# Side-chain swaps in a minibinder for a Bacteroidales sigma-70 factor

The binder covered a largely helical surface of an RNA polymerase sigma-70 factor from Bacteroidales, where aliphatic and aromatic side chains lay among charged ones. The starting design was a helical minibinder of 88 residues.

Target sequence: MSAQQKEDRLFENIYLSYFPKMKRFAQEYVISEQDAENIVQDMFAELWEKREMFTCQTIRIAYLFTIIKNKCLNHLRHKTIALETINNMQEEYNMTLRMNLDSLEAFEQHIFSDQDIEDLINRALDSLPTKCKEIFIMNKLEGKKQEQIATELNLSTNTVRNQISIAYKKLRNELKDYLPLWLFLFHCT

Starting binder sequence: SEAFERIAEKLRNGEVENIEDAIEEVEEEDNDEDLLDLLFAILDEEEEHGHGHGHEEMYRDLQFFISLLLQLEMLSGNPSFMRRVRSQ

Nothing here was measured: the structures were computed, and every effect on binding was judged from a model's assessment of the interface. Each trial applied its swaps to the incumbent, the best design up to that point.

## Trial 1: Y59L/L70A/N78L

Y59L/L70A/N78L gave a large predicted loss. In the starting binder, Y59 had touched target H187, L70 had rested against target A62, F65 and F186, and loop residue N78 had hydrogen-bonded to target E118. The variant could not be placed reliably, perhaps because it gave up both bulk on helix 4 and a polar anchor.

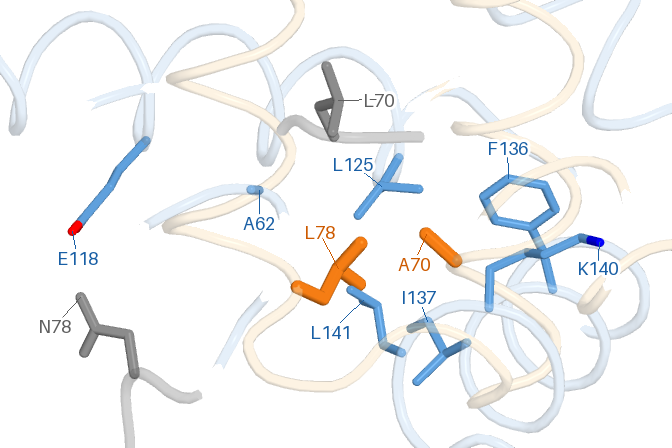
L70A and N78L are overlaid on the earlier pose near target A62, E118 and L141, with old side chains gray, new ones orange and target residues blue. Throughout, dashed lines are the polar contacts of just the one model drawn; the text follows the consensus of the predictions, so the two can differ.

## Trial 2: E28W/R84L/V85A

With E28W/R84L/V85A, predicted affinity was much lower. Binder E28 on helix 2 and R84 on helix 5 had formed salt bridges with target R161 and D119, respectively, while binder V85 had met target I137. The swaps removed both charges and shortened the valine, and no dependable pose emerged to show which change mattered.

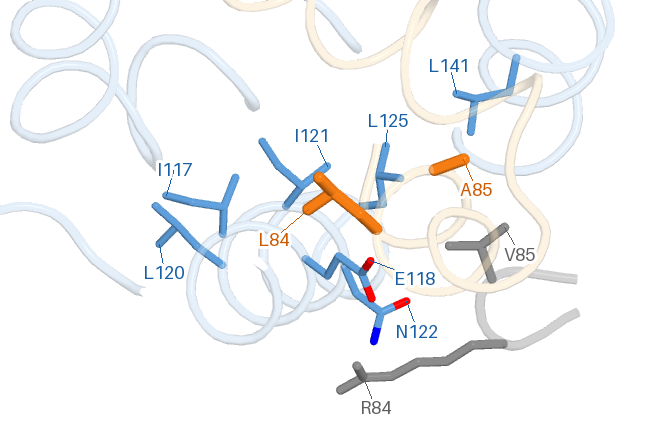
R84L and V85A are laid onto the earlier pose beside target I121, N122 and L141.

## Trial 3: D44E/F64V/S67N

Predicted binding was reduced by D44E/F64V/S67N. On helix 4, F64 had reached target R172, L175, K176 and L179, whereas valine missed both leucines. Binder N67 exchanged the serine's contact with target W182 for a hydrogen bond to the target L179 backbone, and binder E44 kept the salt bridge to target R24. Lost hydrophobic contact was a plausible cause.

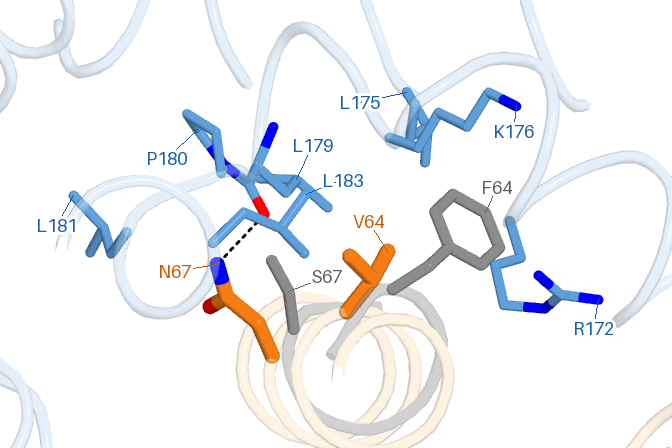
F64V and S67N appear with target R172, L175, K176 and L179.

## Trial 4: E24K/L68A/R86K

E24K/L68A/R86K made the design far less likely to bind, by the model. Binder E24 had lain against target R161 and S165, binder L68 against target Y168, and binder R86 had paired with target E142. The variant's position was uncertain, but a positive charge beside target R161 or a gap left by the leucine could have contributed.

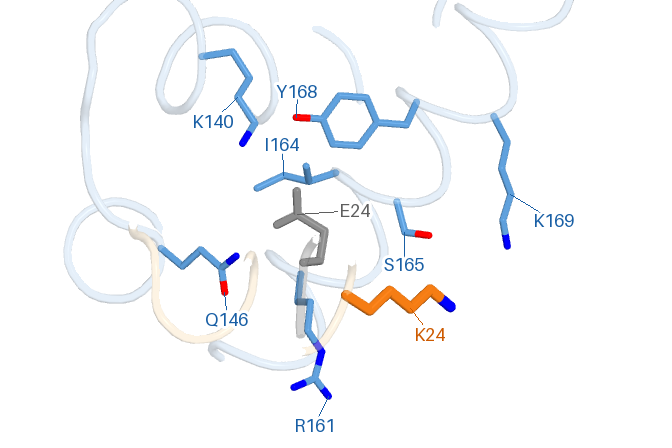
E24K is superimposed on the earlier pose near target R161, S165 and Y168.

## Trial 5: F40I/L75I/R86M

Predicted affinity fell sharply with F40I/L75I/R86M. Binder F40 on helix 3 had contacted target K21 and F65, and binder L75 on helix 4 had contacted target E118 and I121. Isoleucine branches close to the backbone and may have fitted these helical sites poorly, while methionine could not keep the salt bridge to target E142. No convincing complex was obtained.

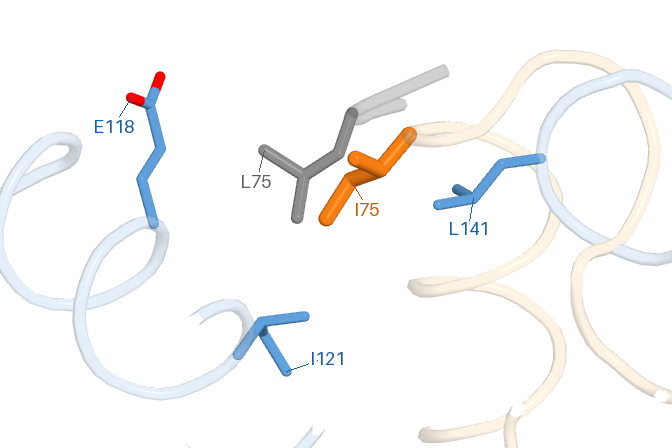
L75I is shown on the earlier pose with target E118, I121 and L141.

## Trial 6: D21W/M82F

D21W/M82F greatly reduced predicted binding. Binder D21 had formed a salt bridge with target K169, and the flexible binder M82 had leaned on target L141. The lost charge or the rigid new rings may have been responsible, although the variant was placed too uncertainly to tell.

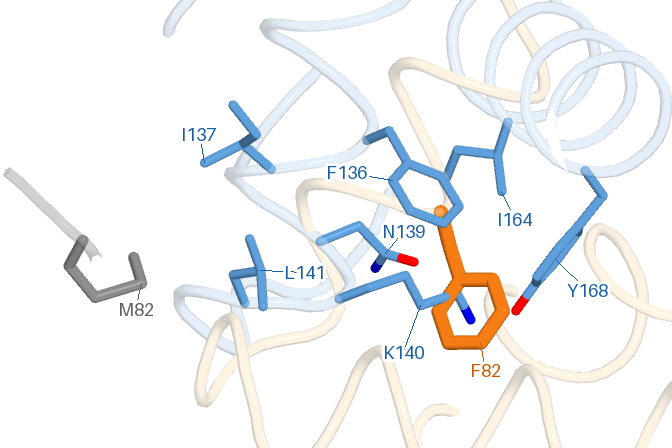
M82F is overlaid on the earlier pose near target I137, K140 and L141.

## Trial 7: Y59A/V85S

Y59A/V85S produced a large predicted loss. Both swaps trimmed nonpolar surface from the binder, at position 59 facing target H187 and at position 85 facing target I137, and the model found no reliable arrangement. The starting design remained the incumbent.

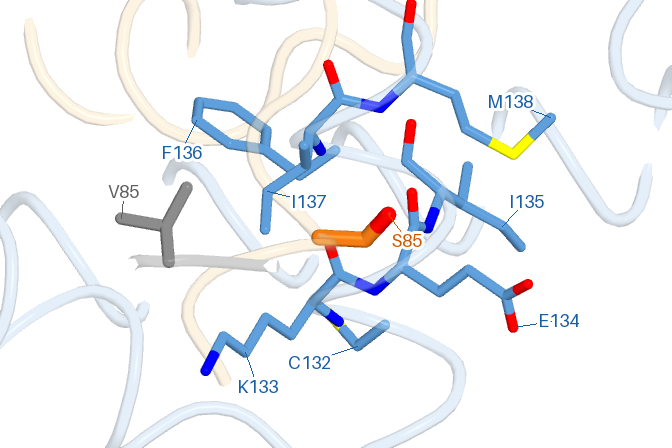
V85S is laid onto the earlier pose beside target K133, F136 and I137.

## Trial 8: E28Y/L69F

After E28Y/L69F, predicted binding was essentially unchanged, and the swaps were not kept. Binder Y28 still touched target R161 without the salt bridge, suggesting that this charge pair was dispensable. On helix 4, F69 settled against target Y168, which the leucine had only grazed, but the variant showed no net benefit.

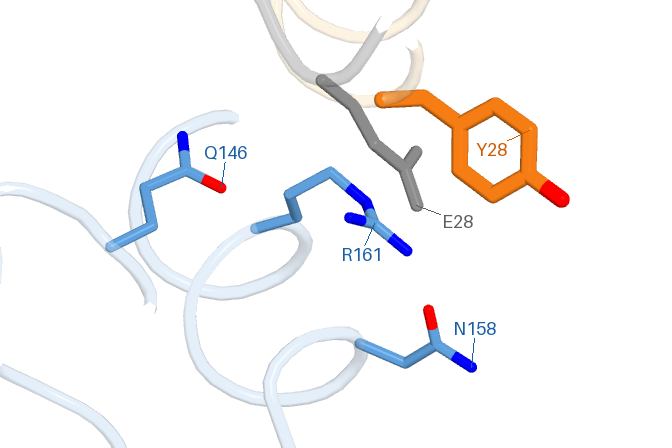
E28Y appears with target Q146, N158 and R161.

## Trial 9: D37N/L69D

With D37N/L69D, predicted affinity was higher, and the variant became the incumbent. Binder D69, replacing a scarcely engaged leucine, formed a salt bridge with target K140 and a hydrogen bond with target Y168. On helix 3, position 37 gave up its salt bridge to target K21, and the asparagine instead hydrogen-bonded to target Q146 and touched target I164.

The binder also shifted: its E33 reached target K145 and Q146, while helix 2 lost contacts with target S165, Y168 and R172. A better polar match around target K140 and Q146 probably helped, though neither swap was tested alone.

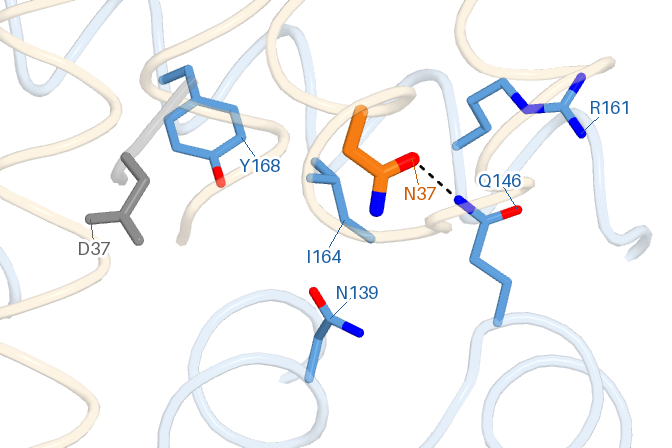
D37N is shown near target Q146 and I164, with the old binder laid onto the new pose.

## Trial 10: D44Q/F65M/Q71Y

D44Q/F65M/Q71Y lowered predicted affinity. In the shifted incumbent, binder D44 had hydrogen-bonded to target S165, which glutamine only brushed. Binder Y71 retained contact with target I121 and L185 and added I117, but lacked the former hydrogen bond to target T189. Binder M65 stayed against target Y168 and R172, so the missing hydrogen bonds offered a likely, though unproven, explanation.

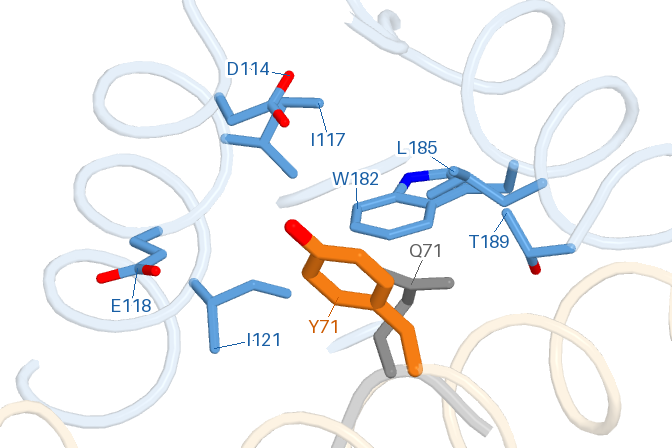
Q71Y appears among target I117, I121, L185 and T189.

## Trial 11: F65Y/M82S

F65Y/M82S left predicted binding about the same, so the incumbent stood. Binder Y65 lay against target Y168 and R172 as phenylalanine had. Binder S82 no longer reached target L141, but its helix 5 neighbours V85 and R86 gained contact with target L125 and E142, respectively, which may have compensated.

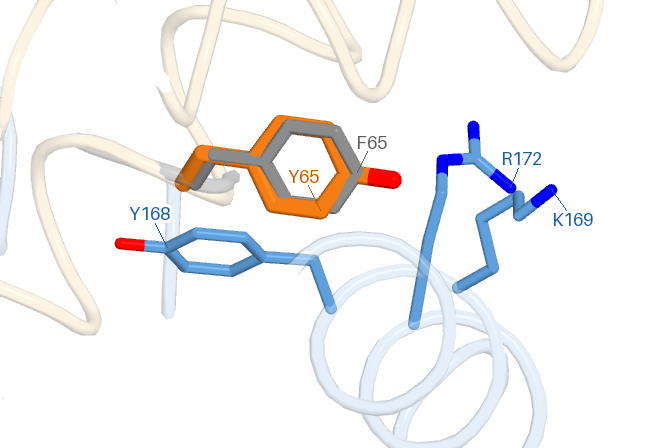
F65Y is shown beside target Y168, K169 and R172.

## Trial 12: Q63V/S67A

By the model, Q63V/S67A was much less likely to bind. Binder Q63 had hydrogen-bonded to target E28 and touched target L183 and F186, while binder S67 had nestled against target L185 and F186. Neither replacement held a consistent contact, and the binder moved, its E33 leaving target K145 and Q146. These polar helix 4 residues thus seemed to help position the binder despite their largely hydrophobic surroundings.

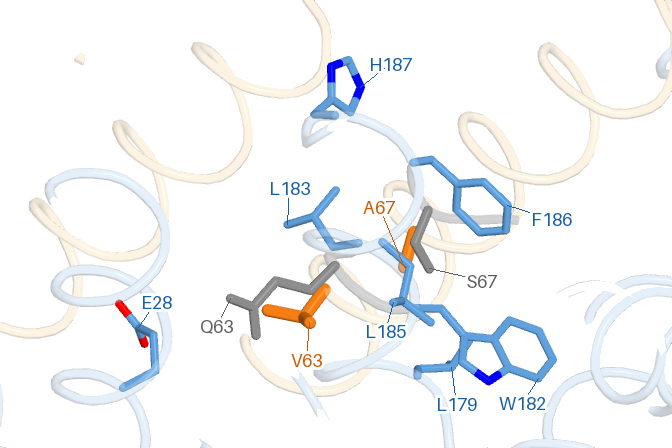
Q63V and S67A appear with target E28, L183, L185 and F186.

## Trial 13: E33D/L38Q/F65Y

E33D/L38Q/F65Y resulted in a predicted loss. The shorter binder D33 lost hold of target K145 and Q146, and binder D34 and N37 lost their links to target K140 and Q146. Binder position 38 traded contact with target Y168 for hydrogen bonds to the target backbone at R161 and S165, while binder Y65 added one to target R172. Because F65Y had been tolerated in trial 11, the helix 3 swaps were the likelier cause.

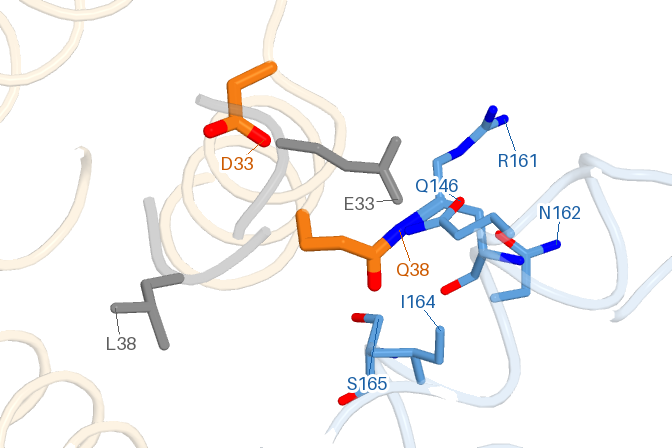
L38Q and E33D are shown with target Q146, R161 and S165, with the old binder laid onto the new pose.

## Trial 14: E33A/D69V

Predicted binding was reduced with E33A/D69V. Binder A33 did not maintain the contacts with target K145 and Q146, nor binder V69 those with target K140 and Y168. The binder shifted, and its N37 turned from target Q146 to target Y18. This suggested that one or both acidic side chains had helped hold the incumbent's position.

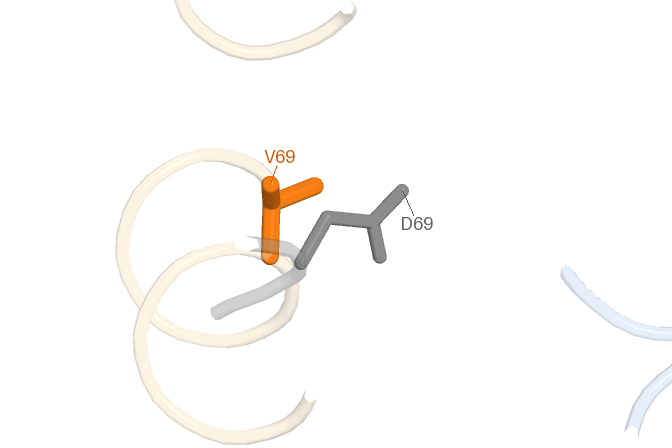
D69V is shown with the old binder laid onto the new pose and no target residue near enough to draw.

## Trial 15: E5R/E45Y/L70E

E5R/E45Y/L70E gave a predicted gain and was carried forward. On helix 1, R5 touched target F186 and hydrogen-bonded to its backbone, where glutamate had made no lasting contact. On helix 3, Y45 kept the contact with target K169, extended to target R172 and hydrogen-bonded to target N173. A tyrosine ring can lie along the aliphatic stems of basic residues, which may have suited this site. Binder position 70 had no stable target partner before or after, so contacts did not explain any contribution from L70E.

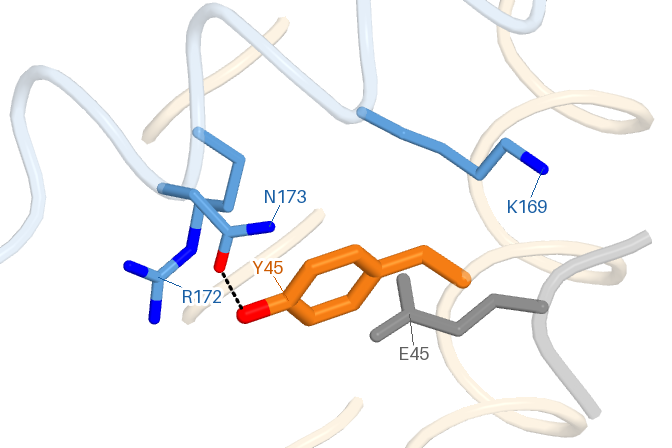
E45Y appears beside target K169, R172 and N173.

## Trial 16: H49N/Q63S/V85D

Predicted affinity was far lower for H49N/Q63S/V85D. Binder H49 had only skimmed target N173, but binder Q63 had hydrogen-bonded to target E28 and H187, and binder V85 had rested on target I137 and L141. The variant could not be positioned with confidence. Serine was possibly too short for those bonds, and aspartate poorly suited to a hydrophobic patch.

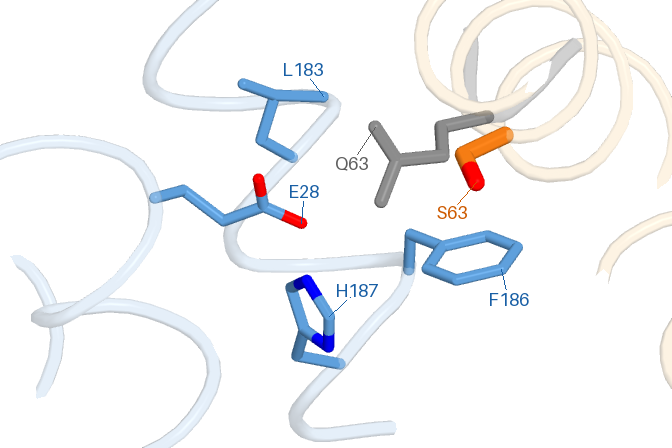
Q63S is overlaid on the earlier pose near target E28, L183, F186 and H187.

## The design carrying E5R/D37N/E45Y/L69D/L70E

The best design combined the swaps of trials 9 and 15. Its predicted binding was much improved over the start, and its interface was modelled with confidence.

Final binder sequence: SEAFRRIAEKLRNGEVENIEDAIEEVEEEDNDEDLLNLLFAILDYEEEHGHGHGHEEMYRDLQFFISLDEQLEMLSGNPSFMRRVRSQ

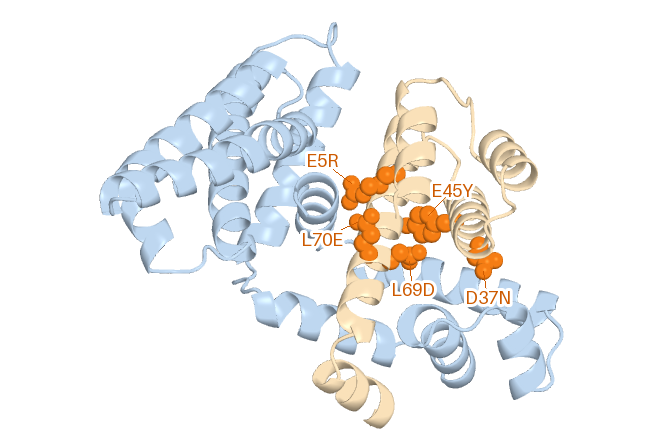
The whole final complex is shown with the target pale blue, the binder pale orange and side chains that differ from the start as orange spheres.

## What the predictions favored

The predictions favored a hydrophobic face on binder helix 4, with F64 and L68 against target L171 and W182, an aromatic ring at position 65 against target Y168 and R172, and L75 against target I121. On helix 5, V85 covered target I137 and L141, flanked by binder R84 and R86, which paired with target E118, D119 and E142.

Polar side chains of suitable reach complemented this face: binder D69 for target K140 and Y168, binder E33 and N37 for target Q146, binder Q63 for target E28 and H187, and binder S67 for the target W182 backbone. Binder Y45 and R5 extended the interface to target N173 and F186.

Since swaps always came in groups, the cautions were inferences. The predictions disfavored variants that shrank binder E33, Y59, Q63, F64 or L68, replaced S67 or the interface arginines of helix 5, made V85 smaller or polar, or returned position 69 to a hydrophobic side chain.